# Redesigning a minibinder for a bacterial ferritin-like protein

Our starting design is a 65-residue minibinder that lays two helices against a bacterial ferritin-like domain-containing protein.

Target sequence: MLVDTLRQIQREEHQHMAVLRKATETLGGDPTAMTPWADVAAVKSQGVMQVLTDPRTTTSQCLSAILTLELEDNDAWAMLIELTRKAGHPMIAGDFEQALREEEEHLSAIRTILKENLLAQVD

Starting binder: MTARELRQALGAALYETMKKEGILPGVVYLAEDDDDDRDDLEEILDDAMDAIRRYFREYSDEDDD

Predicted starting complex, target first:
Amino acid sequence: MLVDTLRQIQREEHQHMAVLRKATETLGGDPTAMTPWADVAAVKSQGVMQVLTDPRTTTSQCLSAILTLELEDNDAWAMLIELTRKAGHPMIAGDFEQALREEEEHLSAIRTILKENLLAQVD
Amino acid sequence: MTARELRQALGAALYETMKKEGILPGVVYLAEDDDDDRDDLEEILDDAMDAIRRYFREYSDEDDD
Repeated sequence: MLVDTLRQIQREEHQHMAVLRKATETLGGDPTAMTPWADVAAVKSQGVMQVLTDPRTTTSQCLSAILTLELEDNDAWAMLIELTRKAGHPMIAGDFEQALREEEEHLSAIRTILKENLLAQVD
Repeated sequence: MTARELRQALGAALYETMKKEGILPGVVYLAEDDDDDRDDLEEILDDAMDAIRRYFREYSDEDDD
């Protein structure tokens, strides 16, 4: 169940990468350019990487770290959609909204699995 | 104004998406194998982060301003 969920999320993230690259190119940008906001995103994720690589952490603790990535990614998509609409690109924003719905499902799935694991430990 | 902010938001969203796609194989490895061998996981994650860094080319501040 967890493995199948993670593999489905990986497939959808790959598709979302393609959506973002195409939109970037359509808007005249370079999808390979590192930007200040992308640098911030990279710095913010360093703690998650430390949790995942620490041999003392449990699966639940790793899921908790992954959940923070999902929360941040959901916010990034929501912000992107608002900015894309304000910039006058409603068709591109619509493509992003479809991706956000899938990202919301990712967040919900990880949260549900973590909750189930934590509740099982209490009992 | 708006165009610059939009490009930055696109970059951040793309980085977050690539990061998740890149680390998920390592997280699958952890979920399939309850062994505590984090050295293999660390190598998988380091390789993913290196691939992401190679994908993103750094531009001077002149090119982004």

The binder's first helix runs along the target's helices and supplies most of the contacts, while its second reaches the target loops around T32 and D54. Every structure and binding effect here is computed, with nothing measured. Each candidate is made from the best design so far, called the template, and compared with it.

## 1. A13V+K19L

Q: In the binder's first helix, A13 touches target L20, and K19 lies against target S45 and L69. How would A13V+K19L change engagement with the target?

A: It greatly strengthens predicted engagement, and this candidate becomes the template. V13 keeps target L20 and adds A76, W77 and L80, while L19 stays on target L69. Valine probably fills a hydrophobic hollow that alanine leaves open, though either change could contribute.

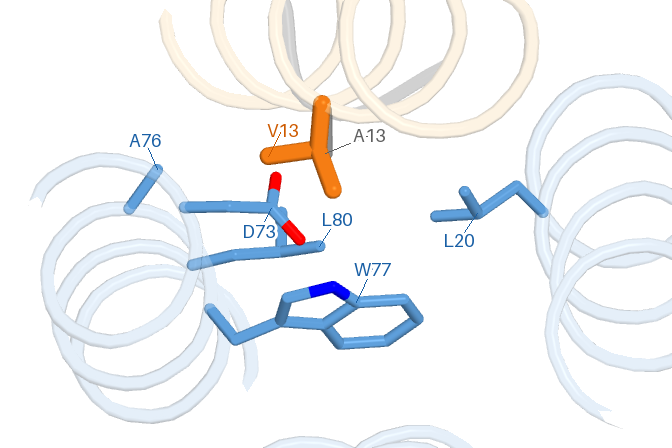
A13V among target L20, A76, W77 and L80, with the old side chain gray, the new one orange and target residues blue. These views use one predicted model apiece and draw its polar contacts as dashes; the description keeps to bonds found in a majority of the models.

## 2. M1Y+F56Y

Q: The binder's M1 grazes target A87, and F56, in the second helix, rests on target T32, A33 and M34. Is M1Y+F56Y likely to hurt the interaction?

A: Yes, the prediction is far worse. The candidate finds no reliable placement on the target, so contacts cannot tell us which tyrosine is responsible.

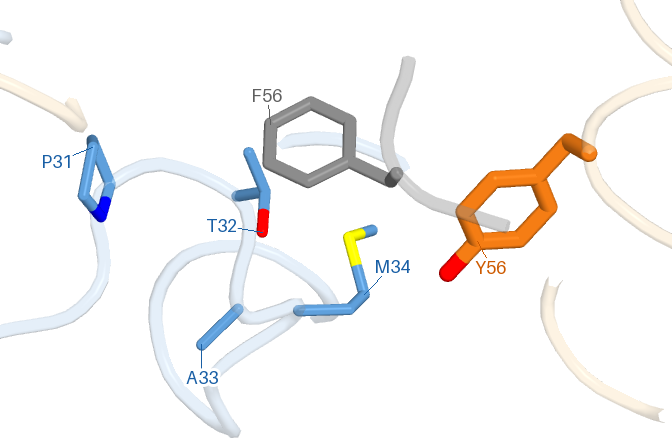
F56Y laid onto the template's pose, beside target T32, A33 and M34.

## 3. M18Y+R38W

Q: Binder M18 touches target M17, while R38, in the second helix, hydrogen-bonds to target T57 and the backbone of L52 and D54. Judge M18Y+R38W: does binding drop?

A: Yes, predicted binding drops sharply, and the binder's position becomes uncertain. Tryptophan cannot reproduce arginine's spread of hydrogen bonds, a plausible cause, although the ring at 18 may also interfere.

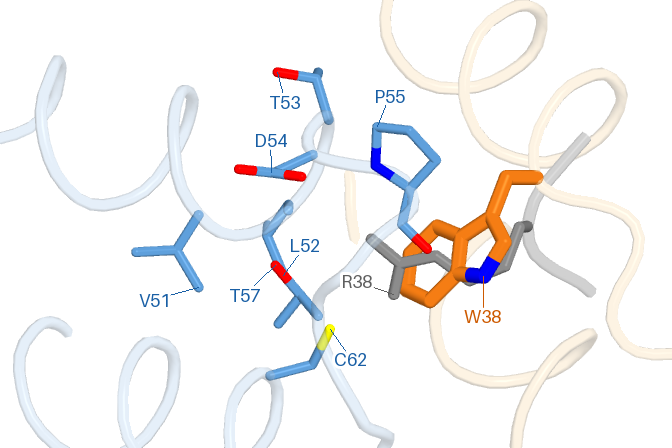
R38W beside target L52, D54 and T57.

## 4. L41R+Y59F

Q: In the second helix, L41 brushes target L52 and Y59 leans on target T32. Does L41R+Y59F sacrifice binding strength?

A: No, predicted strength is roughly preserved, and the template stays. F59 touches target D30 and T32. R41 hydrogen-bonds to the target backbone at L52 and D54, but binder R38 loses its bond to L52, so one arginine may simply be taking over from another.

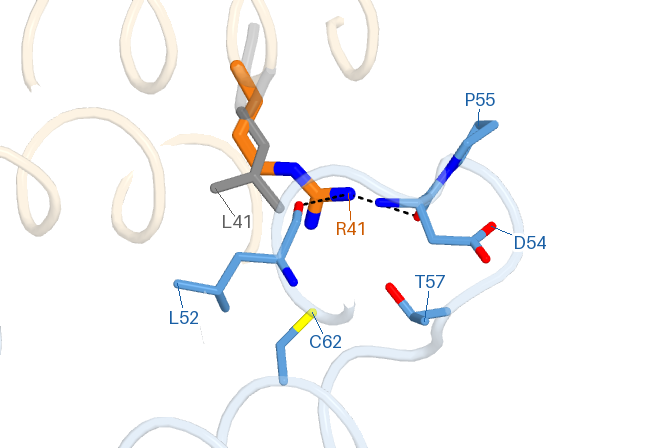
L41R near target L52, D54 and P55.

## 5. Q8N+Y55K

Q: Binder Q8 lies along target T35, P36 and W37. Binder Y55 rests on target P31 and T32, hydrogen-bonding to the P31 backbone. Does Q8N+Y55K affect binding?

A: It seems to: modelled binding weakens greatly. The shorter N8 holds only target W37. K55 loses the loop contacts and puts a positive charge near target R21, so lost packing and repulsion may both count.

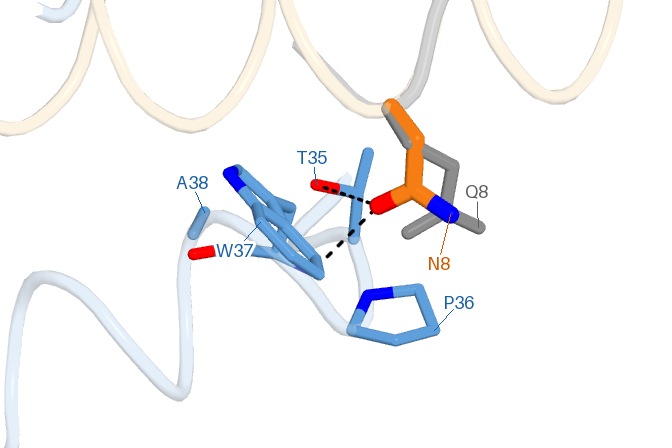
Q8N beside target T35, P36 and W37.

## 6. P25S+Y55L

Q: P25, in the first helix, touches target Q10, and Y55 holds the target loop at P31 and T32. Does P25S+Y55L retain, exceed or fall short of the template's binding?

A: It falls far short in the prediction. S25 only skims target Q10, and L55 hardly reaches target R21 and T32. Like lysine, leucine gives up the ring and the hydrogen bond to target P31, which casts suspicion on position 55.

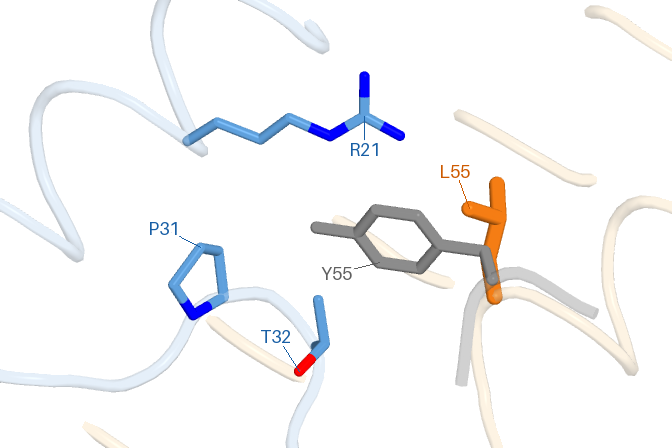
Y55L near target R21, P31 and T32.

## 7. K20V+L30E

Q: Midway along the first helix, K20 forms salt bridges with target E13, E70, D73 and E103. Further on, L30 touches target T59 and C62. How would K20V+L30E change engagement?

A: It severely weakens computed engagement. V20 touches target E13 and L69 without any salt bridge, and E30 just grazes target T59. Leaving an acidic cluster without its positive partner is probably costly, and the added glutamate may compound it.

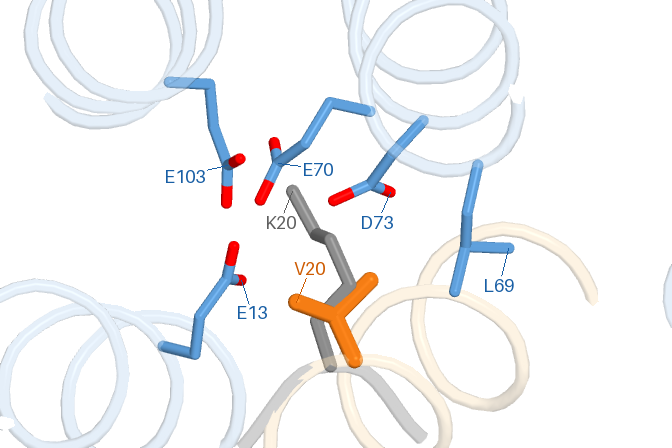
K20V amid target E13, E70, D73 and E103.

## 8. L14F+V27N

Q: In the first helix, L14 nestles among target M17, L20, R21 and P31, and V27 meets target L6 and I66. Would you expect L14F+V27N to hurt the interaction?

A: Yes, it is predicted to hurt badly. F14 loses target R21 and P31, and N27 makes only glancing contact. The ring may be a poor fit, and a polar amide is ill suited to hydrophobic neighbours.

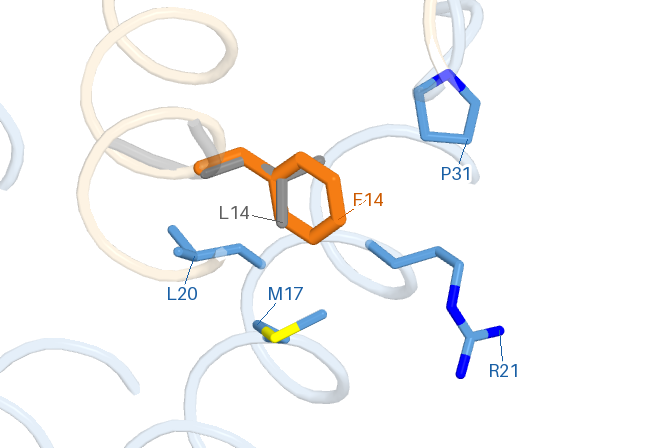
L14F among target M17, L20, R21 and P31.

## 9. L24Y+E42A

Q: L24, in the first helix, touches target I9 and Q10. E42, in the second, has no steady target partner. Judge L24Y+E42A: does binding drop?

A: No, predicted binding climbs, and this becomes the template. Y24 keeps the old contacts, adds target L6 and I110, and hydrogen-bonds to target E70. A42 still lacks a steady partner. Tyrosine seems to suit a hydrophobic site with an acid at its edge, though removing the charge at 42 may also help.

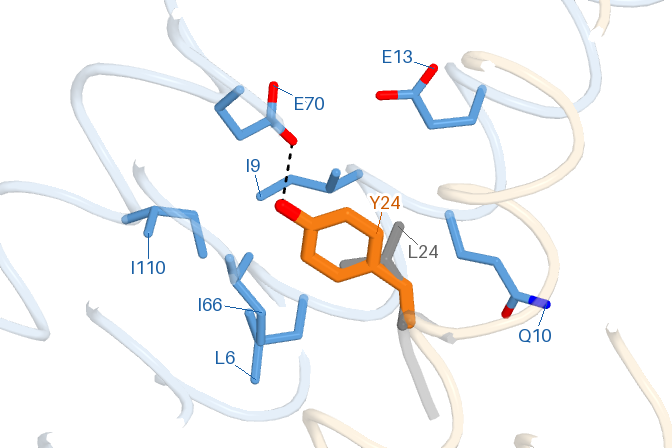
L24Y among target L6, I9, Q10, E70 and I110.

## 10. L14A+L30K

Q: Binder L14 sits among target M17, L20, R21 and P31, and binder L30 against target T59 and C62. Does L14A+L30K sacrifice binding strength?

A: Yes, predicted strength is sacrificed. K30 gains hydrogen bonds to the target loop at D54 and T57, but A14 reaches only target M17. The space left by leucine may cost more than those bonds return.

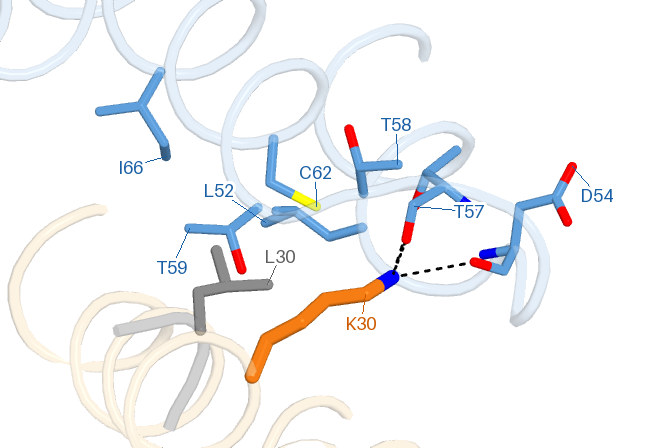
L30K near target D54, T57, T59 and C62.

## 11. G11F+L19T

Q: In the first helix, G11 lightly meets target T35 and A38, while L19 lies on target M49 and L69. Does G11F+L19T affect binding?

A: It seems to: computed binding weakens greatly. F11 reaches target T24, D30, P31, A33 and T35, but binder L14 loses target P31, and T19 scarcely meets target S45 and L69. The ring may crowd the loop while threonine gives up hydrophobic packing.

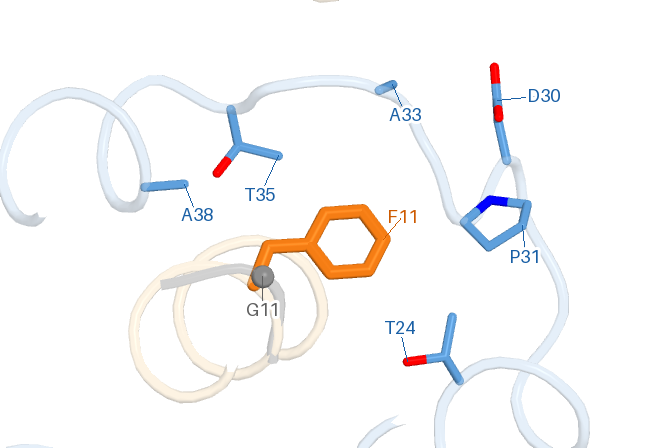
G11F among target T24, D30, P31, A33 and T35.

## 12. P25S+E58R

Q: Binder P25 touches target Q10, and E58, in the second helix, makes no lasting contact. Does P25S+E58R retain, exceed or fall short of the template's binding?

A: It exceeds it in the prediction, and both changes carry forward. S25 still touches target Q10 and R58 finds no lasting partner, so their contacts do not explain the gain, although binder I23 and Y24 now reach target I66. Serine is evidently tolerated here, which further implicates Y55L in candidate 6.

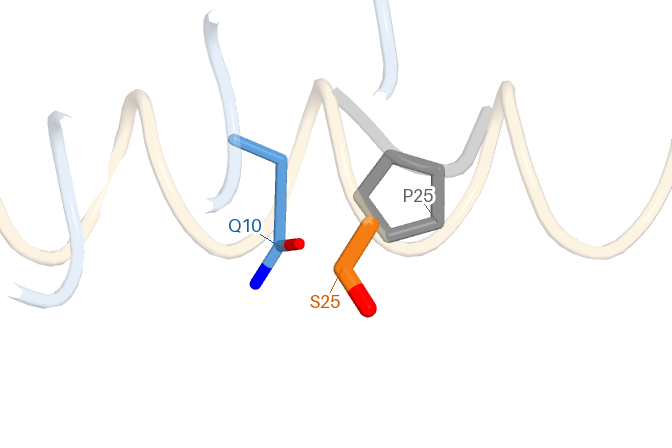
P25S beside target Q10.

## 13. E5L+A12R

Q: Early in the first helix, E5 brushes target W37 and L83, and A12 rests on target W37. How would E5L+A12R change engagement?

A: It leaves predicted engagement about unchanged, so the template stays. L5 only skims target L83. R12 forms a salt bridge with target E72 but also approaches target K44, so attraction and repulsion may cancel.

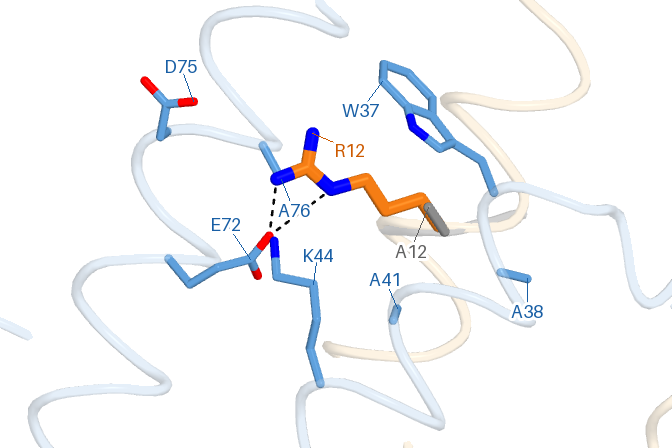
A12R near target W37, K44, E72 and A76.

## 14. V13I+R38A

Q: Binder V13 sits among target L20, A76, W77 and L80, and binder R38 hydrogen-bonds to target L52, D54 and T57. Is V13I+R38A likely to hurt the interaction?

A: Yes, the modelled interaction suffers greatly. I13 keeps valine's partners, whereas A38 merely touches target P55. The missing hydrogen bonds are the likelier cause, consistent with R38W, though isoleucine could also crowd its site.

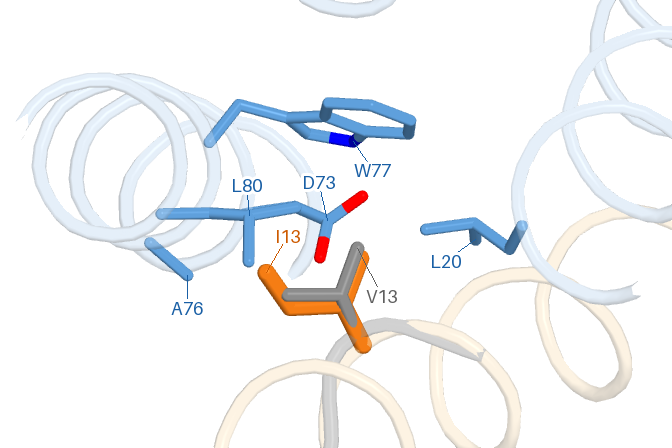
V13I among target L20, A76, W77 and L80.

## 15. L10F+L14V

Q: Binder L10 lies against target T24, L80 and F96. A turn later, L14 meets target M17, L20, R21 and P31. Judge L10F+L14V: does binding drop?

A: Yes, predicted binding drops steeply. F10 adds target A23 and L27, but V14 loses target R21 and P31, as phenylalanine and alanine do there. Leucine's shape seems to matter at 14, and bulk at 10 may shift the helix.

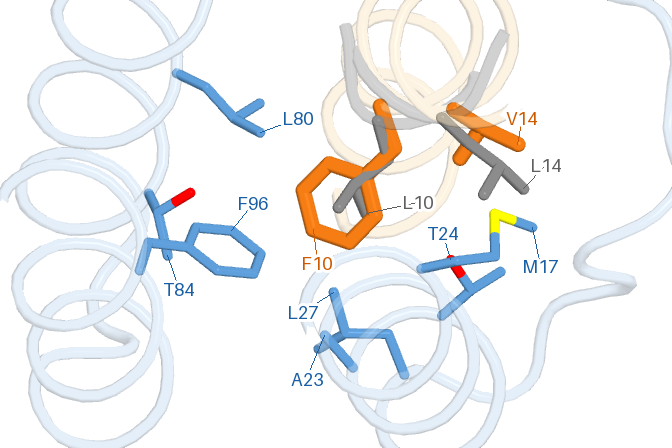
L10F+L14V near target M17, T24, L27, L80 and F96.

## 16. Y15S+M18W

Q: In the first helix, Y15 covers target M34, A41 and A42, and M18 touches target M17. Does Y15S+M18W sacrifice binding strength?

A: Yes, a great deal of predicted strength is lost. S15 touches only target W37. W18 meets target M17 and R21, while binder L14 loses target M17 and P31. Serine probably leaves a gap, and tryptophan may displace the neighbouring leucine.

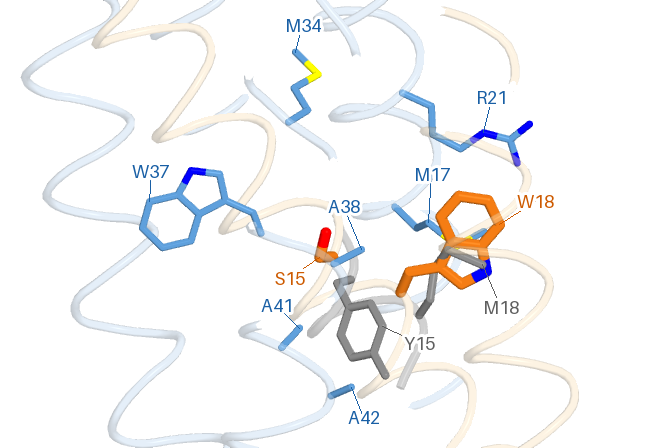
Y15S+M18W near target M17, R21, M34, W37, A41 and A42.

## 17. L6V+M18L

Q: The binder's L6 rests on target L27, L83 and T84, and its M18 on target M17. Does L6V+M18L affect binding?

A: It seems to: predicted binding weakens. Both new residues keep the old partners, so the contacts offer no clear explanation. Shorter side chains may simply fit less snugly.

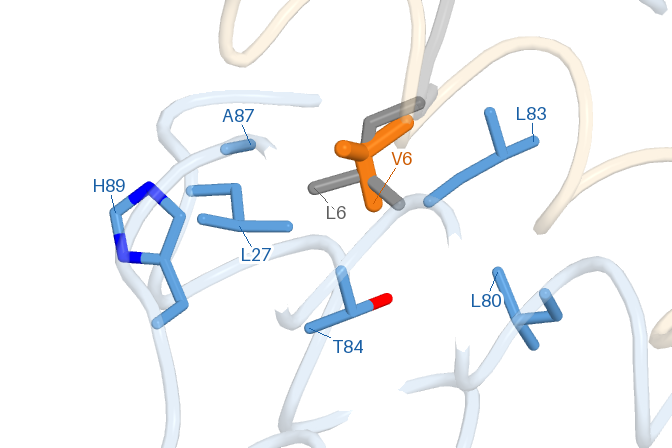
L6V beside target L27, L83 and T84.

## 18. L10W+A12V

Q: Binder L10 touches target T24, L80 and F96, and binder A12 touches target W37. Does L10W+A12V retain, exceed or fall short of the template's binding?

A: It is predicted to fall far short. V12 keeps target W37 and W10 adds target A23 and L27, yet binder L6 loses target L27 and binder Y55 loses its hydrogen bond. As with L10F, a ring may disturb the surrounding fit, though neither ring is tested alone.

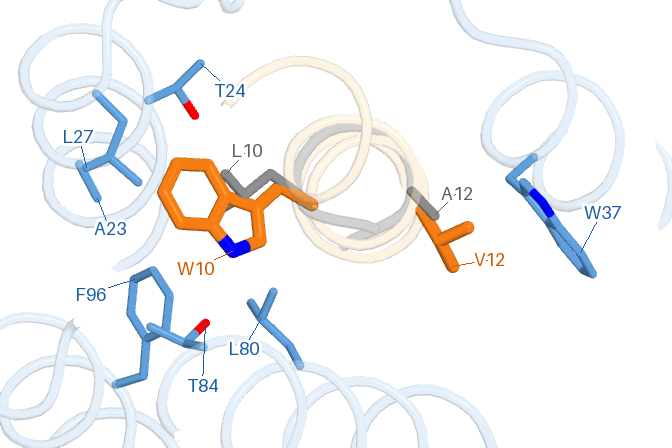
L10W+A12V near target T24, L27, W37, L80 and F96.

## 19. Y15I+Y59H

Q: Binder Y15 lies on target M34, A41 and A42, and binder Y59 now rests on target D30 and A33. How would Y15I+Y59H change engagement?

A: It weakens modelled engagement. I15 touches only target A38. H59 hydrogen-bonds to target T32, while binder Y55 loses its bond to target P31. Isoleucine, like serine, seems unable to span the patch that tyrosine covers.

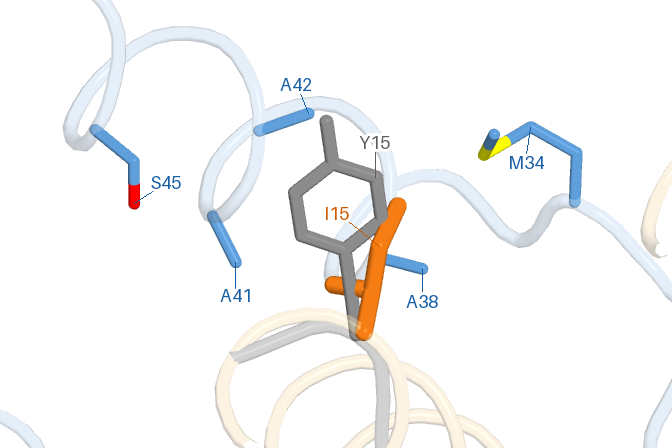
Y15I near target M34, A38, A41 and A42.

## What this target wants

The best design is candidate 12, which carries A13V+K19L+L24Y+P25S+E42A+E58R. It is predicted to bind far better than the start, with a confidently modelled interface.

Final binder: MTARELRQALGAVLYETMLKEGIYSGVVYLAEDDDDDRDDLAEILDDAMDAIRRYFRRYSDEDDD

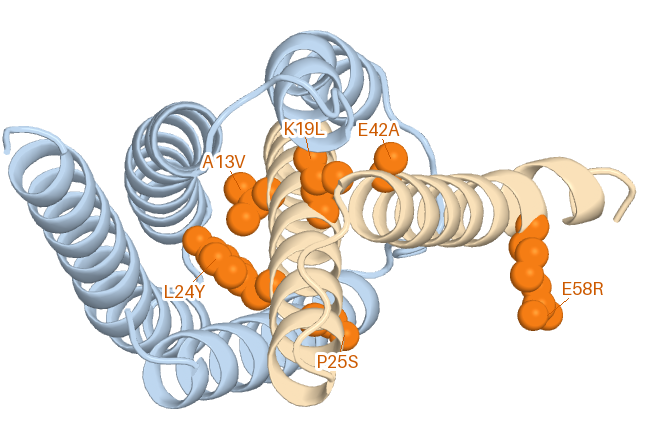
The final complex, with the target pale blue, the binder pale orange and side chains that differ from the start as orange spheres.

Because the changes come in pairs, preferences at single positions remain inferences. Along the binder's first helix, the predictions favor closely fitted hydrophobic residues: leucine at 6, 10, 14 and 19, valine at 13 and methionine at 18. They also favor tyrosine at 15 across target M34, A41 and A42, lysine at 20 in the target's acidic cluster, and tyrosine at 24, combining ring packing with a hydrogen bond to target E70. On the second helix, they favor R38 and Y55, which hydrogen-bond to the backbone of the target's loops.

The predictions argue against aromatic bulk at binder positions 10, 11, 14 and 18, smaller residues at 14 and 15, polar residues at 19 and 27, and giving up the polar anchors at 20, 38 and 55. Above all, they favor new contacts that leave those anchors and the neighbouring packing intact.